# Reading an antibody interface with CutA

The target is the bacterial divalent-cation tolerance protein CutA: MTNGGPALVVLVTVPSDAQAVELGQRLVDERLAACVNVVPGITSIFMWEGRREEAAETLLLIKTRREGYPALQQRILELHPYSVPEILALAVVEGSPAYLQWVRDSVPVEGR

The starting antibody Fv, with VH and VL each numbered sequentially: VH: QVQLQESGPGLVKPSETLSLTCTVSGFDITNYGLHWVRQAPGKGLEWLGVIVTGGIPLYNTPFTSRLTISVDTSKNQFSLKLSSVTAADTAVYYCARELRHQRFHWGQGTLVTVSS VL: EIVLTQSPDFQSVTPKEKVTITCRASQSIDKSLHWYQQKPDQSPKLLIKHASTLESGIPSRFSGSGSGTDFTLTINSLEAEDAATYYCQQLYTYPITFGQGTKLEIK

The two are predicted to dock like this:
């Protein structure tokens, strides 16, 4: 049983639902992610030049293994419509063993 | 405040390499998003390329064989080299920094003339 | 590559009139379109971001609308200072592309 060590949930935002779906499809097809959830309708609130700003965006929740993260990040940087995208990896501390094993099996990593 | 300033020779001979530097102040360029755009006299804007986070260059298709964008983080500068230039490469060259949510801070532009 | 086609190329306009400039994309770009104003010998200035959001500091007479393939910039009471060339820009995917420009002159 994996203790949650190698799995990650990677948070990525994109401007639109269509771009989120396209990115998610590419990442799964290229076996860089086991699963991508597309969460529409988020509002990003931030400070810009001393003013509070808001932007409508779409969130991707990307399930992958830690050993595959460098390749995943590289590919997101190449495909993302922003040149400076939000990419945040969260460690999975616990999960159902069958699901965690499925994540590992879905993301092959050379020599692992 | 963010400021971008293009510099380089204003005149380049045909077949040579056009080389420009953009100096950025007010921000550290280690968070990439560094674009080059040009505008031929009396014409519209043409995107040349970007270096995105991680130092990955992405070039507009017509320029893939001739264009190099590079970064010198110690000088807070990024540069453009365009090889094998012709008169069609005469333009005002702008550097720009893309910020969060696709906002651009543009330089003032520098005219480069390609002529014998 | 996504081609942006603006209309009209040129328009001579009277102050106080409503002016409409269109931009058509060769494929859907959702709302990933910016509008710029450029005056002679100046850098482009952002007016509208993401199709309809007014940039801070831009007069409220400017507005943008559209989604997908058809976009509109509206100047709802033209002022003399609005004489300039206007460009749309798509940021949906690389390569980033611009419309050919629309030049507005004062009659």
């Amino acid at each position: 049983m994996t203790n949650g060590g190698p799995a990650l949930v990677v948070l990525v935002t994109v401007p639109s639902d269509a771009q989120a779906v396209e990115l998610g499809q590419r990442l799964v097809d290229e076996r860089l992610a086991a699963c991508v959830n597309v969460v529409p309708g988020i509002t990003s609130i931030f400070m810009w030049e001393g003013r509070r700003e808001e932007a409508a965006e779409t969130l991707l929740l990307i399930k992958t293994r830690r050993e595959g993260y460098p390749a995943l990040q590289q590919r997101i940087l190449e495909l993302h419509p922003y040149s400076v995208p939000e990419i945040l990896a969260l460690a999975v501390v616990e999960g159902s063993p069958a699901y965690l094993q499925w994540v590992r099996d879905s993301v092959p990593v050379e020599g692992r | 405040q963010v400021q971008l300033q293009e510099s380089g020779p204003g005149l380049v001979k045909p077949s040579e390499t056009l080389s420009l530097t953009c100096t950025v102040s007010g921000f550290d360029i280690t968070n990439y998003g560094l674009h080059w755009v040009r505008q031929a006299p009396g014409k519209g804007l043409e995107w040349l390329g970007v270096i995105v986070t991680g130092g990955i260059p992405l070039y507009n298709t017509p320029f893939t064989s001739r264009l190099t964008i590079s970064v010198d983080t110690s000088k807070n500068q990024f540069s453009l080299k365009l090889s094998s230039v012709t008169a069609a490469d005469t333009a005002v060259y702008y550097c720009a920094r893309e910020l969060r949510h696709q906002r651009f801070h543009w330089g003032q532009g520098t005219l480069v003339t390609v002529s014998s | 590559e996504i081609v942006l086609t603006q209309s009209p190329d040129f328009q001579s306009v009277t102050p106080k009139e409503k002016v409409t400039i269109t931009c058509r994309a060769s494929q859907s770009i959702d709302k990933s379109l910016h509008w710029y104003q450029q005056k002679p010998d100046q850098s482009p200035k952002l007016l509208i971001k993401h199709a309809s959001t007014l940039e801070s500091g831009i007069p409220s007479r400017f507005s943008g609308s559209g989604s997908g393939t058809d976009f509109t910039l509206t100047i709802n009471s033209l002022e003399a200072e609005d004489a300039a060339t206007y460009y749309c820009q798509q940021l949906y995917t690389y390569p980033i592309t611009f419309g050919q420009g629309t030049k507005l002159e004062i009659k």

All structures and binding effects here are computed, not measured.

## The VH loops and VL CDR3

Q: In round 1, might a variant with VH I56V and VH R103L be expected to bind CutA more poorly than the starting design?

A: Yes, far poorer binding is expected, so the start remains the working design. VH Ile56 rests against CutA's helical Gln74, Leu77 and Glu78, while VH Arg103 lies on CutA's Phe46 and Trp48 and forms a salt bridge with its Glu53. The variant cannot be placed reliably, and this round cannot divide the blame between the changes.

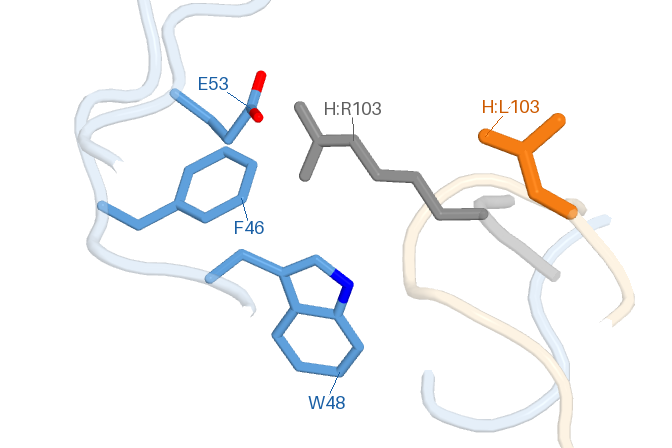
VH R103L beside CutA's Phe46, Trp48 and Glu53, with the old side chain gray, the new one orange and target residues blue. The close-ups each come from a single predicted structure, whose polar contacts are dashed; some don't hold up in repeat predictions, and the text doesn't count them.

Q: Round 2 tries VL Y92L. True or false: it and the working design are predicted to bind about equally?

A: False; the variant is predicted to bind worse and is dropped. VL Tyr92 leans on CutA's Gln19 and hydrogen-bonds to it using its own backbone. Leucine has the same backbone, so the flat ring may be what is missed, though the variant's structure is too uncertain to tell.

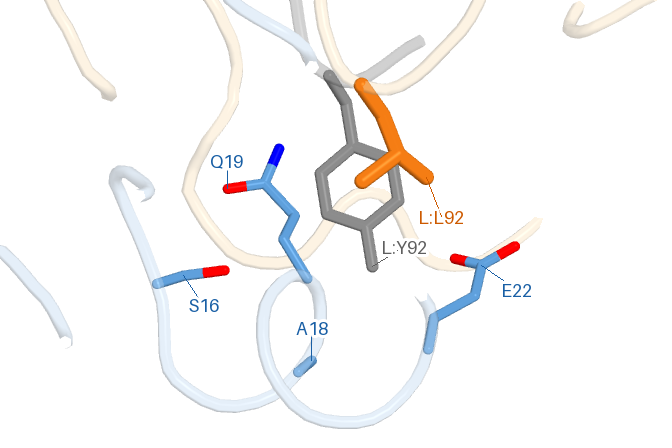
VL Y92L near CutA's Ser16, Ala18, Gln19 and Glu22.

Q: Should I expect VH Q102Y, in round 3, to leave binding intact or alter it?

A: Expect it to alter binding, much for the worse, so glutamine stays. VH Gln102 hydrogen-bonds to the backbone of CutA's Pro81 and sits against neighbouring Tyr82. No dependable arrangement emerges for the variant, but a bulky, rigid tyrosine probably cannot reproduce the amide's bond.

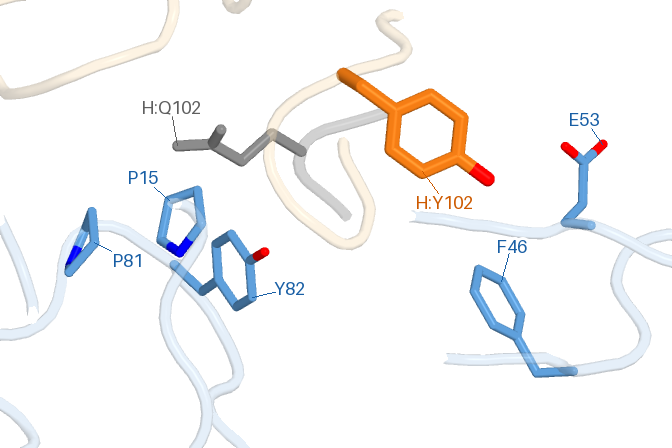
VH Q102Y with CutA residues including Pro81 and Tyr82.

Q: Is round 4's VH R103Y a predicted upgrade for binding?

A: No, it is a large predicted downgrade and is set aside. Tyrosine might seem a good partner for CutA's Phe46 and Trp48, but it offers no positive charge to the target's Glu53. That explanation is an inference, since the new contacts cannot be trusted.

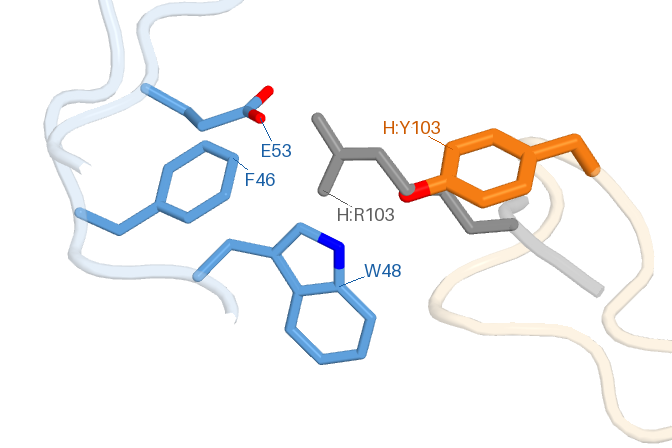
VH R103Y overlaid on the earlier design's pose, beside CutA's Phe46, Trp48 and Glu53.

Q: Does VL I96F, in round 5, weaken the modelled interaction?

A: No, the modelled interaction tightens, and VL Phe96 joins the working design. Isoleucine has no lasting contact with CutA, whereas phenylalanine just grazes its Pro81. VH Arg100 also comes to rest against the target's Glu86. With so little direct contact, the larger ring may act by settling the neighbouring loops.

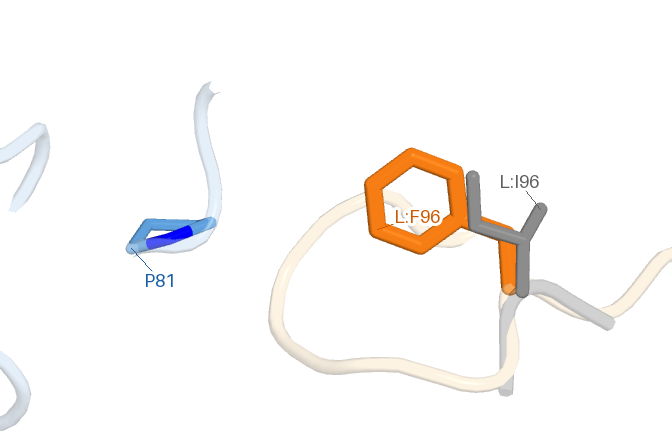
VL I96F beside CutA's Pro81.

Q: In round 6, might VH R103L alone be expected to give poorer binding?

A: Yes, much poorer binding is expected, and arginine stays. This change is therefore damaging even without round 1's VH I56V. The variant has no trustworthy placement, but leucine is shorter and uncharged, so it cannot form the salt bridge with CutA's Glu53 and may cover the target's Phe46 and Trp48 less well.

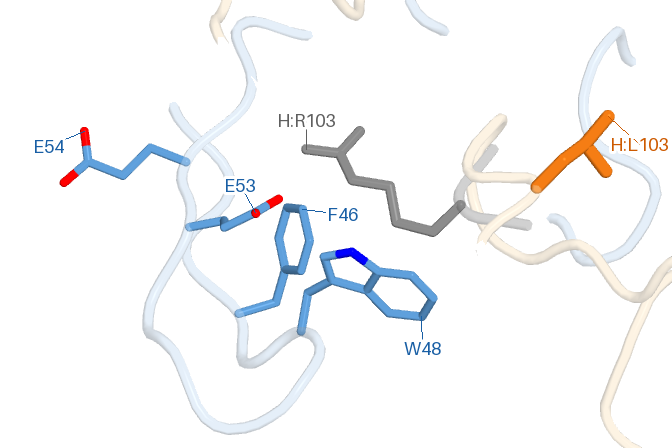
VH R103L overlaid on the earlier design's pose, near CutA's Phe46, Trp48, Glu53 and Glu54.

Q: Round 7 tries VL Y92F. True or false: predicted binding is about equal to the working design's?

A: True, about equal, and tyrosine is kept. VL Phe92 preserves the packing and backbone hydrogen bond with CutA's Gln19 and also touches its Ala18, while some contacts shift elsewhere. Together with round 2, this suggests that the aromatic ring matters and the hydroxyl is dispensable.

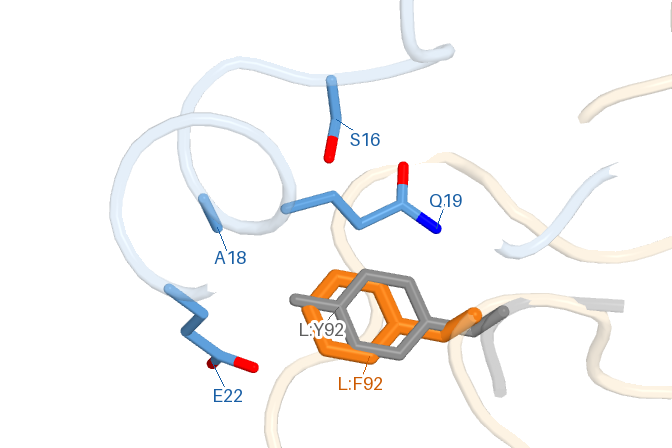
VL Y92F near CutA's Ser16, Ala18, Gln19 and Glu22.

## VH CDR3 and VL CDR2

Q: Should I expect round 8's VH R100P to leave binding intact or alter it?

A: Expect it to alter binding for the better, so VH Pro100 is carried forward. Arginine hydrogen-bonds to CutA's Thr13, lies against its Val84 and Glu86, and forms a salt bridge with the latter. Proline keeps only the Val84 contact, while VH Glu98 gains packing against the target's Tyr82. The contacts alone do not explain the gain; proline may stiffen the loop in a suitable shape.

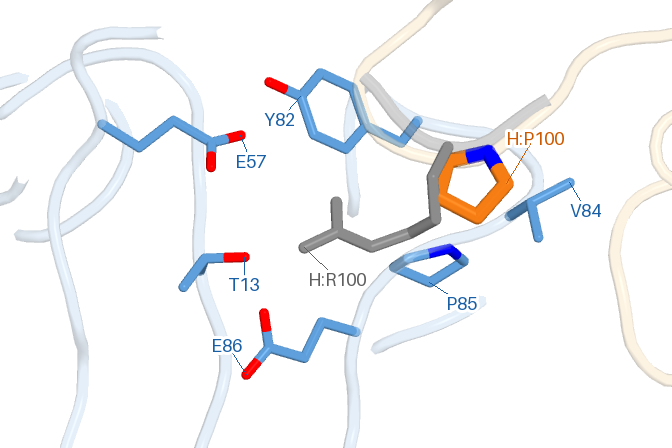
VH R100P with CutA residues including Thr13, Val84 and Glu86.

Q: Is round 9's pairing of VH E98F and VH H105I a predicted upgrade?

A: No, it is a steep predicted downgrade, and neither is kept. VH Glu98 lies along CutA's Tyr82 to Val84 and hydrogen-bonds to both the backbone and side chain of its Ser83. VH His105 touches the target's Trp48 and bonds to its Glu49. Neither new side chain can make those bonds, but the variant's structure is uncertain and either change could be responsible.

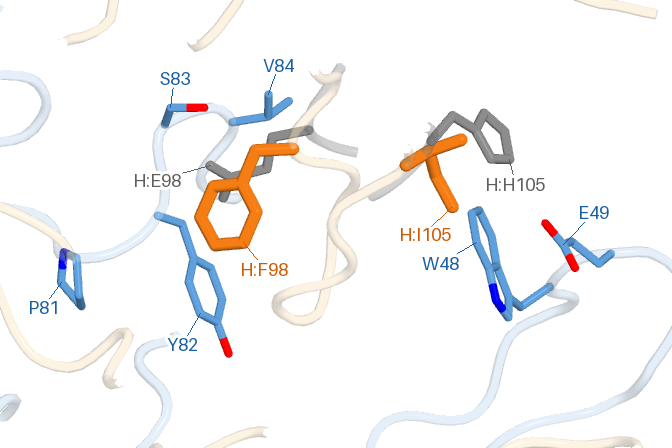
VH E98F and VH H105I overlaid on the earlier design's pose, with CutA's Trp48, Glu49 and Pro81 to Val84.

Q: Does VL S56H, in round 10, weaken the computed interaction?

A: No, the computed interaction is essentially unaffected, and serine stays. Its hydrogen bond to CutA's Arg51 gives way to histidine packing against that residue and bonding to the target's Glu53, apparently an even trade.

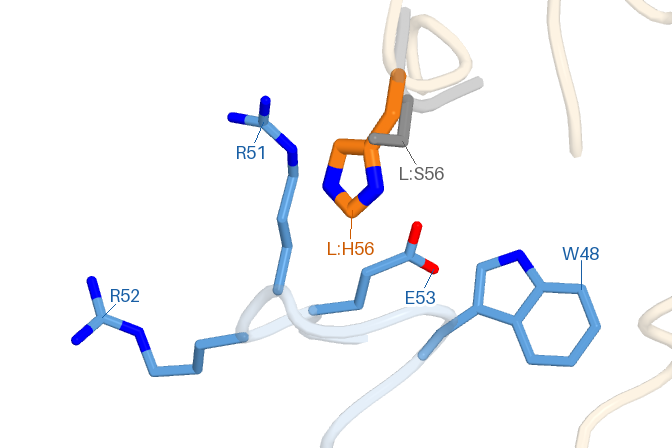
VL S56H near CutA's Trp48, Arg51, Arg52 and Glu53.

Q: Might round 11's VH R103K variant be expected to bind more poorly?

A: Yes, far poorer binding is expected, and it is discarded. Lysine still contacts CutA's Phe46 and Trp48 and pairs with its Glu53, although VH His101 loses its hydrogen bond to the target's Glu57. Charge alone seems insufficient. Arginine's flat guanidinium group can both stack on rings and pair with an acid, a combination that leucine, tyrosine and lysine all lack.

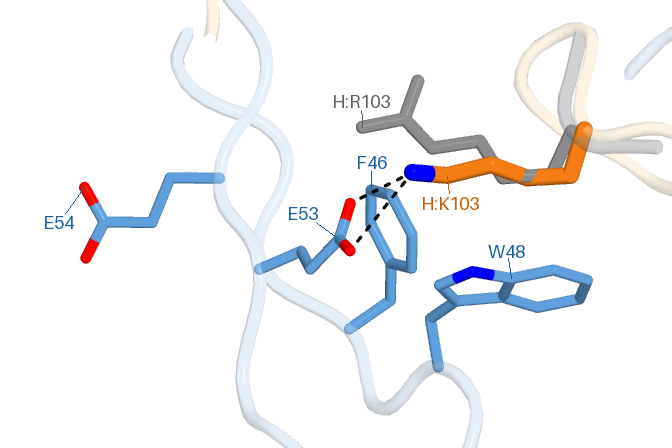
VH R103K beside CutA's Phe46, Trp48, Glu53 and Glu54.

## Around CutA's Ser83 and Trp48

Q: Round 12 combines VH I56V with VL Y94R. True or false: this variant and the working design should bind about equally?

A: True, predicted binding is similar, so the working design stands. VL Tyr94 only brushes CutA's His80 to Ser83, whereas arginine hydrogen-bonds to that loop at Ser83 and the backbones of His80 and Pro81. Meanwhile, the shorter VH Val56 loses steady contact with CutA's Leu77 and Glu78, and VH Thr53 loses its bonds to the target's Ser83. Gains and losses may cancel.

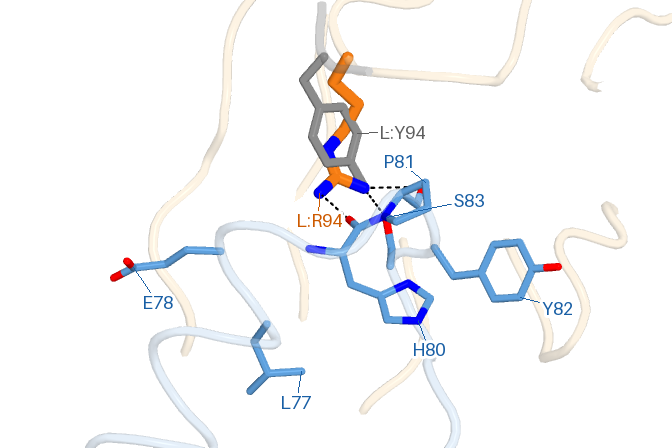
VL Y94R with CutA's Leu77, Glu78 and His80 to Ser83.

Q: Should I expect VH L58Y with VH E98L, in round 13, to leave binding intact or alter it?

A: Expect much worse binding; both changes are dropped. VH Leu58 scarcely reaches CutA's Glu78, while VH Glu98 makes hydrogen bonds to its Ser83 that a leucine side chain cannot. Losing the glutamate is the likelier cause, but the changes come together and yield no reliable structure.

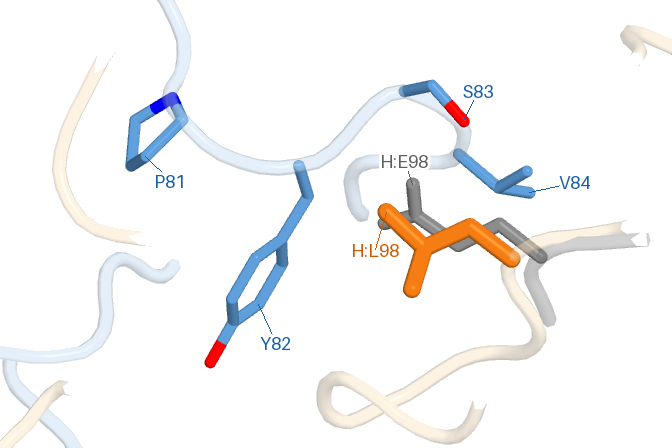
VH E98L overlaid on the earlier design's pose, beside CutA's Pro81 to Val84.

Q: Is round 14's VH L99I with VL E55V an upgrade in predicted binding?

A: No, it is a large downgrade, and neither is adopted. VH Ile99 touches CutA's Trp48 as leucine does. VL Val55 makes no steady contact and removes a negative charge near the target's Glu49 and Glu53, which might have seemed helpful. The contacts do not explain this result.

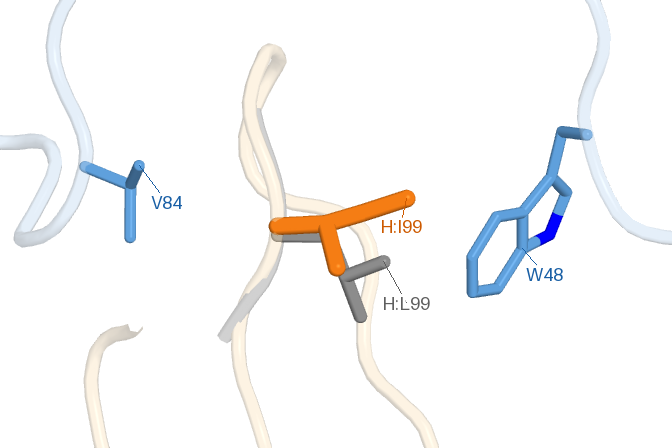
VH L99I near CutA's Trp48 and Val84.

Q: Does VH E98V, alone in round 15, weaken the modelled interaction?

A: Yes, it greatly weakens the modelled interaction, so glutamate stays. The variant's position on CutA is unresolved, but valine has no carboxylate to accept hydrogen bonds from the target's Ser83. The same loss could account for rounds 9 and 13.

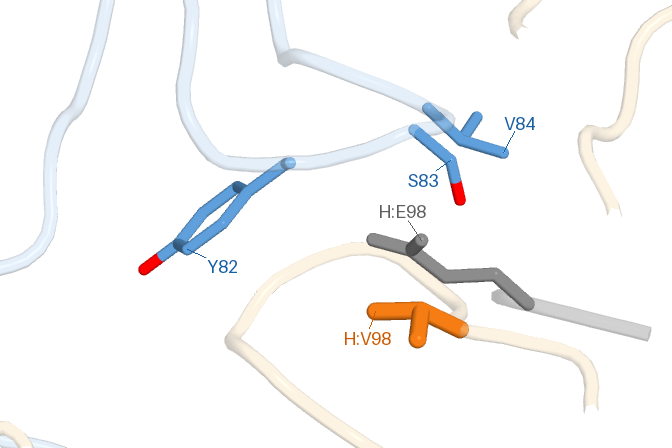
VH E98V beside CutA's Tyr82, Ser83 and Val84.

Q: Might round 16's variant, with VH L99S and VL Y94R, be expected to bind more poorly?

A: No, it is expected to bind better, and both changes enter the working design. The smaller VH Ser99 still touches CutA's Trp48, and VL Arg94 replaces a glancing contact with hydrogen bonds to the target's Ser83 and His80 backbone. Unlike in round 12, VH Thr53 keeps its bonds, and it also gains contact with CutA's Val84. Neither change is tested alone, so the credit belongs to the pair.

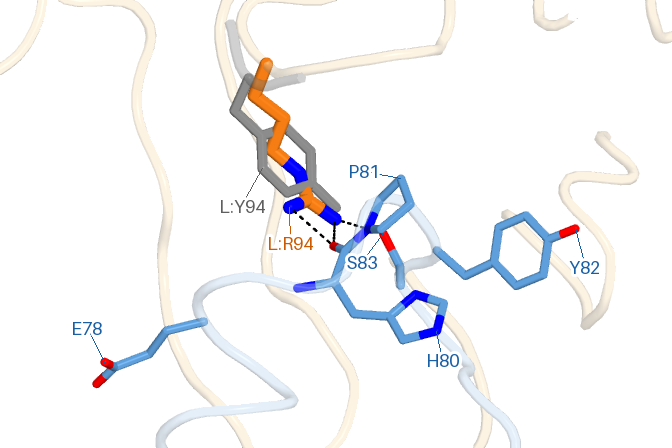
VL Y94R with CutA's Glu78 and His80 to Ser83.

Q: Round 17 tries VH Q102G. True or false: predicted binding stays about the same?

A: False; it is predicted to be far worse, and glutamine is retained. Glycine loses the bond to CutA's Pro81 backbone and hardly reaches its Tyr82. VH Thr53 also lets go of the target's Ser83 and Val84, and new bonds from VL Arg94 to CutA's Leu77 and Glu78 backbones apparently do not compensate. With round 3, this suggests a need for glutamine's reach and amide.

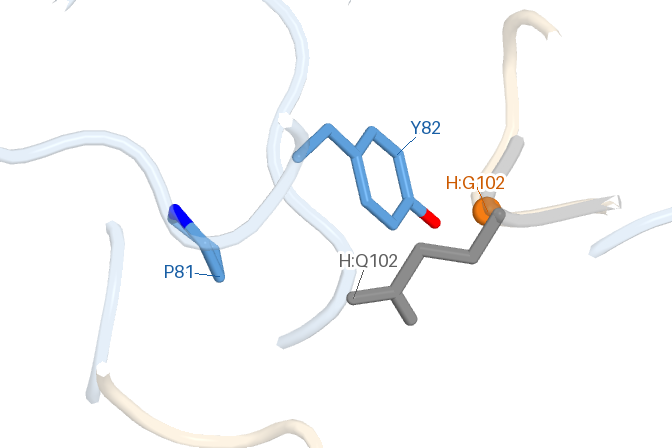
VH Q102G beside CutA's Pro81 and Tyr82.

Q: Should I expect VH H35T, in round 18, to leave binding intact or alter it?

A: Expect it to leave binding intact; the change is not carried forward. VH His35 only skims CutA's Ser83 and threonine makes no lasting contact, so there is probably little to lose.

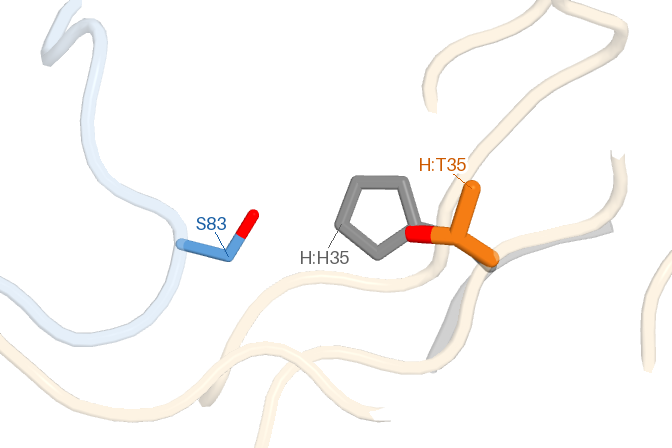
VH H35T near CutA's Ser83.

## The whole interface

The best design carries VH L99S, VH R100P, VL Y94R and VL I96F, and is predicted to bind far better than the start, with a confidently modelled interface.

Its sequence is: VH: QVQLQESGPGLVKPSETLSLTCTVSGFDITNYGLHWVRQAPGKGLEWLGVIVTGGIPLYNTPFTSRLTISVDTSKNQFSLKLSSVTAADTAVYYCARESPHQRFHWGQGTLVTVSS VL: EIVLTQSPDFQSVTPKEKVTITCRASQSIDKSLHWYQQKPDQSPKLLIKHASTLESGIPSRFSGSGSGTDFTLTINSLEAEDAATYYCQQLYTRPFTFGQGTKLEIK

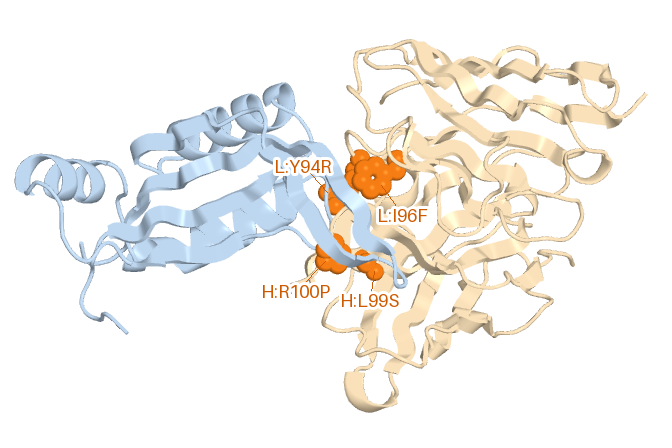
The final complex, with CutA pale blue, the binder pale orange and side chains that differ from the start as orange spheres.

The predictions favor a binder that holds two patches of CutA. On the strand surface bearing Phe46, Trp48 and Glu53, they favor the flat, positive group of VH Arg103, supported by VH His101, VH His105 and VL Lys49. On CutA's His80 to Val84 loop, they favor well-placed hydrogen-bonding partners: VH Glu98, VH Gln102 and VH Thr53, plus VL Arg94 when paired with a small VH Ser99.

Around these patches, they prefer proline at VH 100 and aromatic rings at VL 92 and VL 96, while VH Ile56 covers the target's helix near Leu77. VL 56 and VH 35 tolerate the alternatives tried. The predictions argue against making VH 98 hydrophobic, swapping VH Gln102 for a bulky ring or glycine, combining VH L99I with VL E55V, or replacing VH Arg103, even with lysine.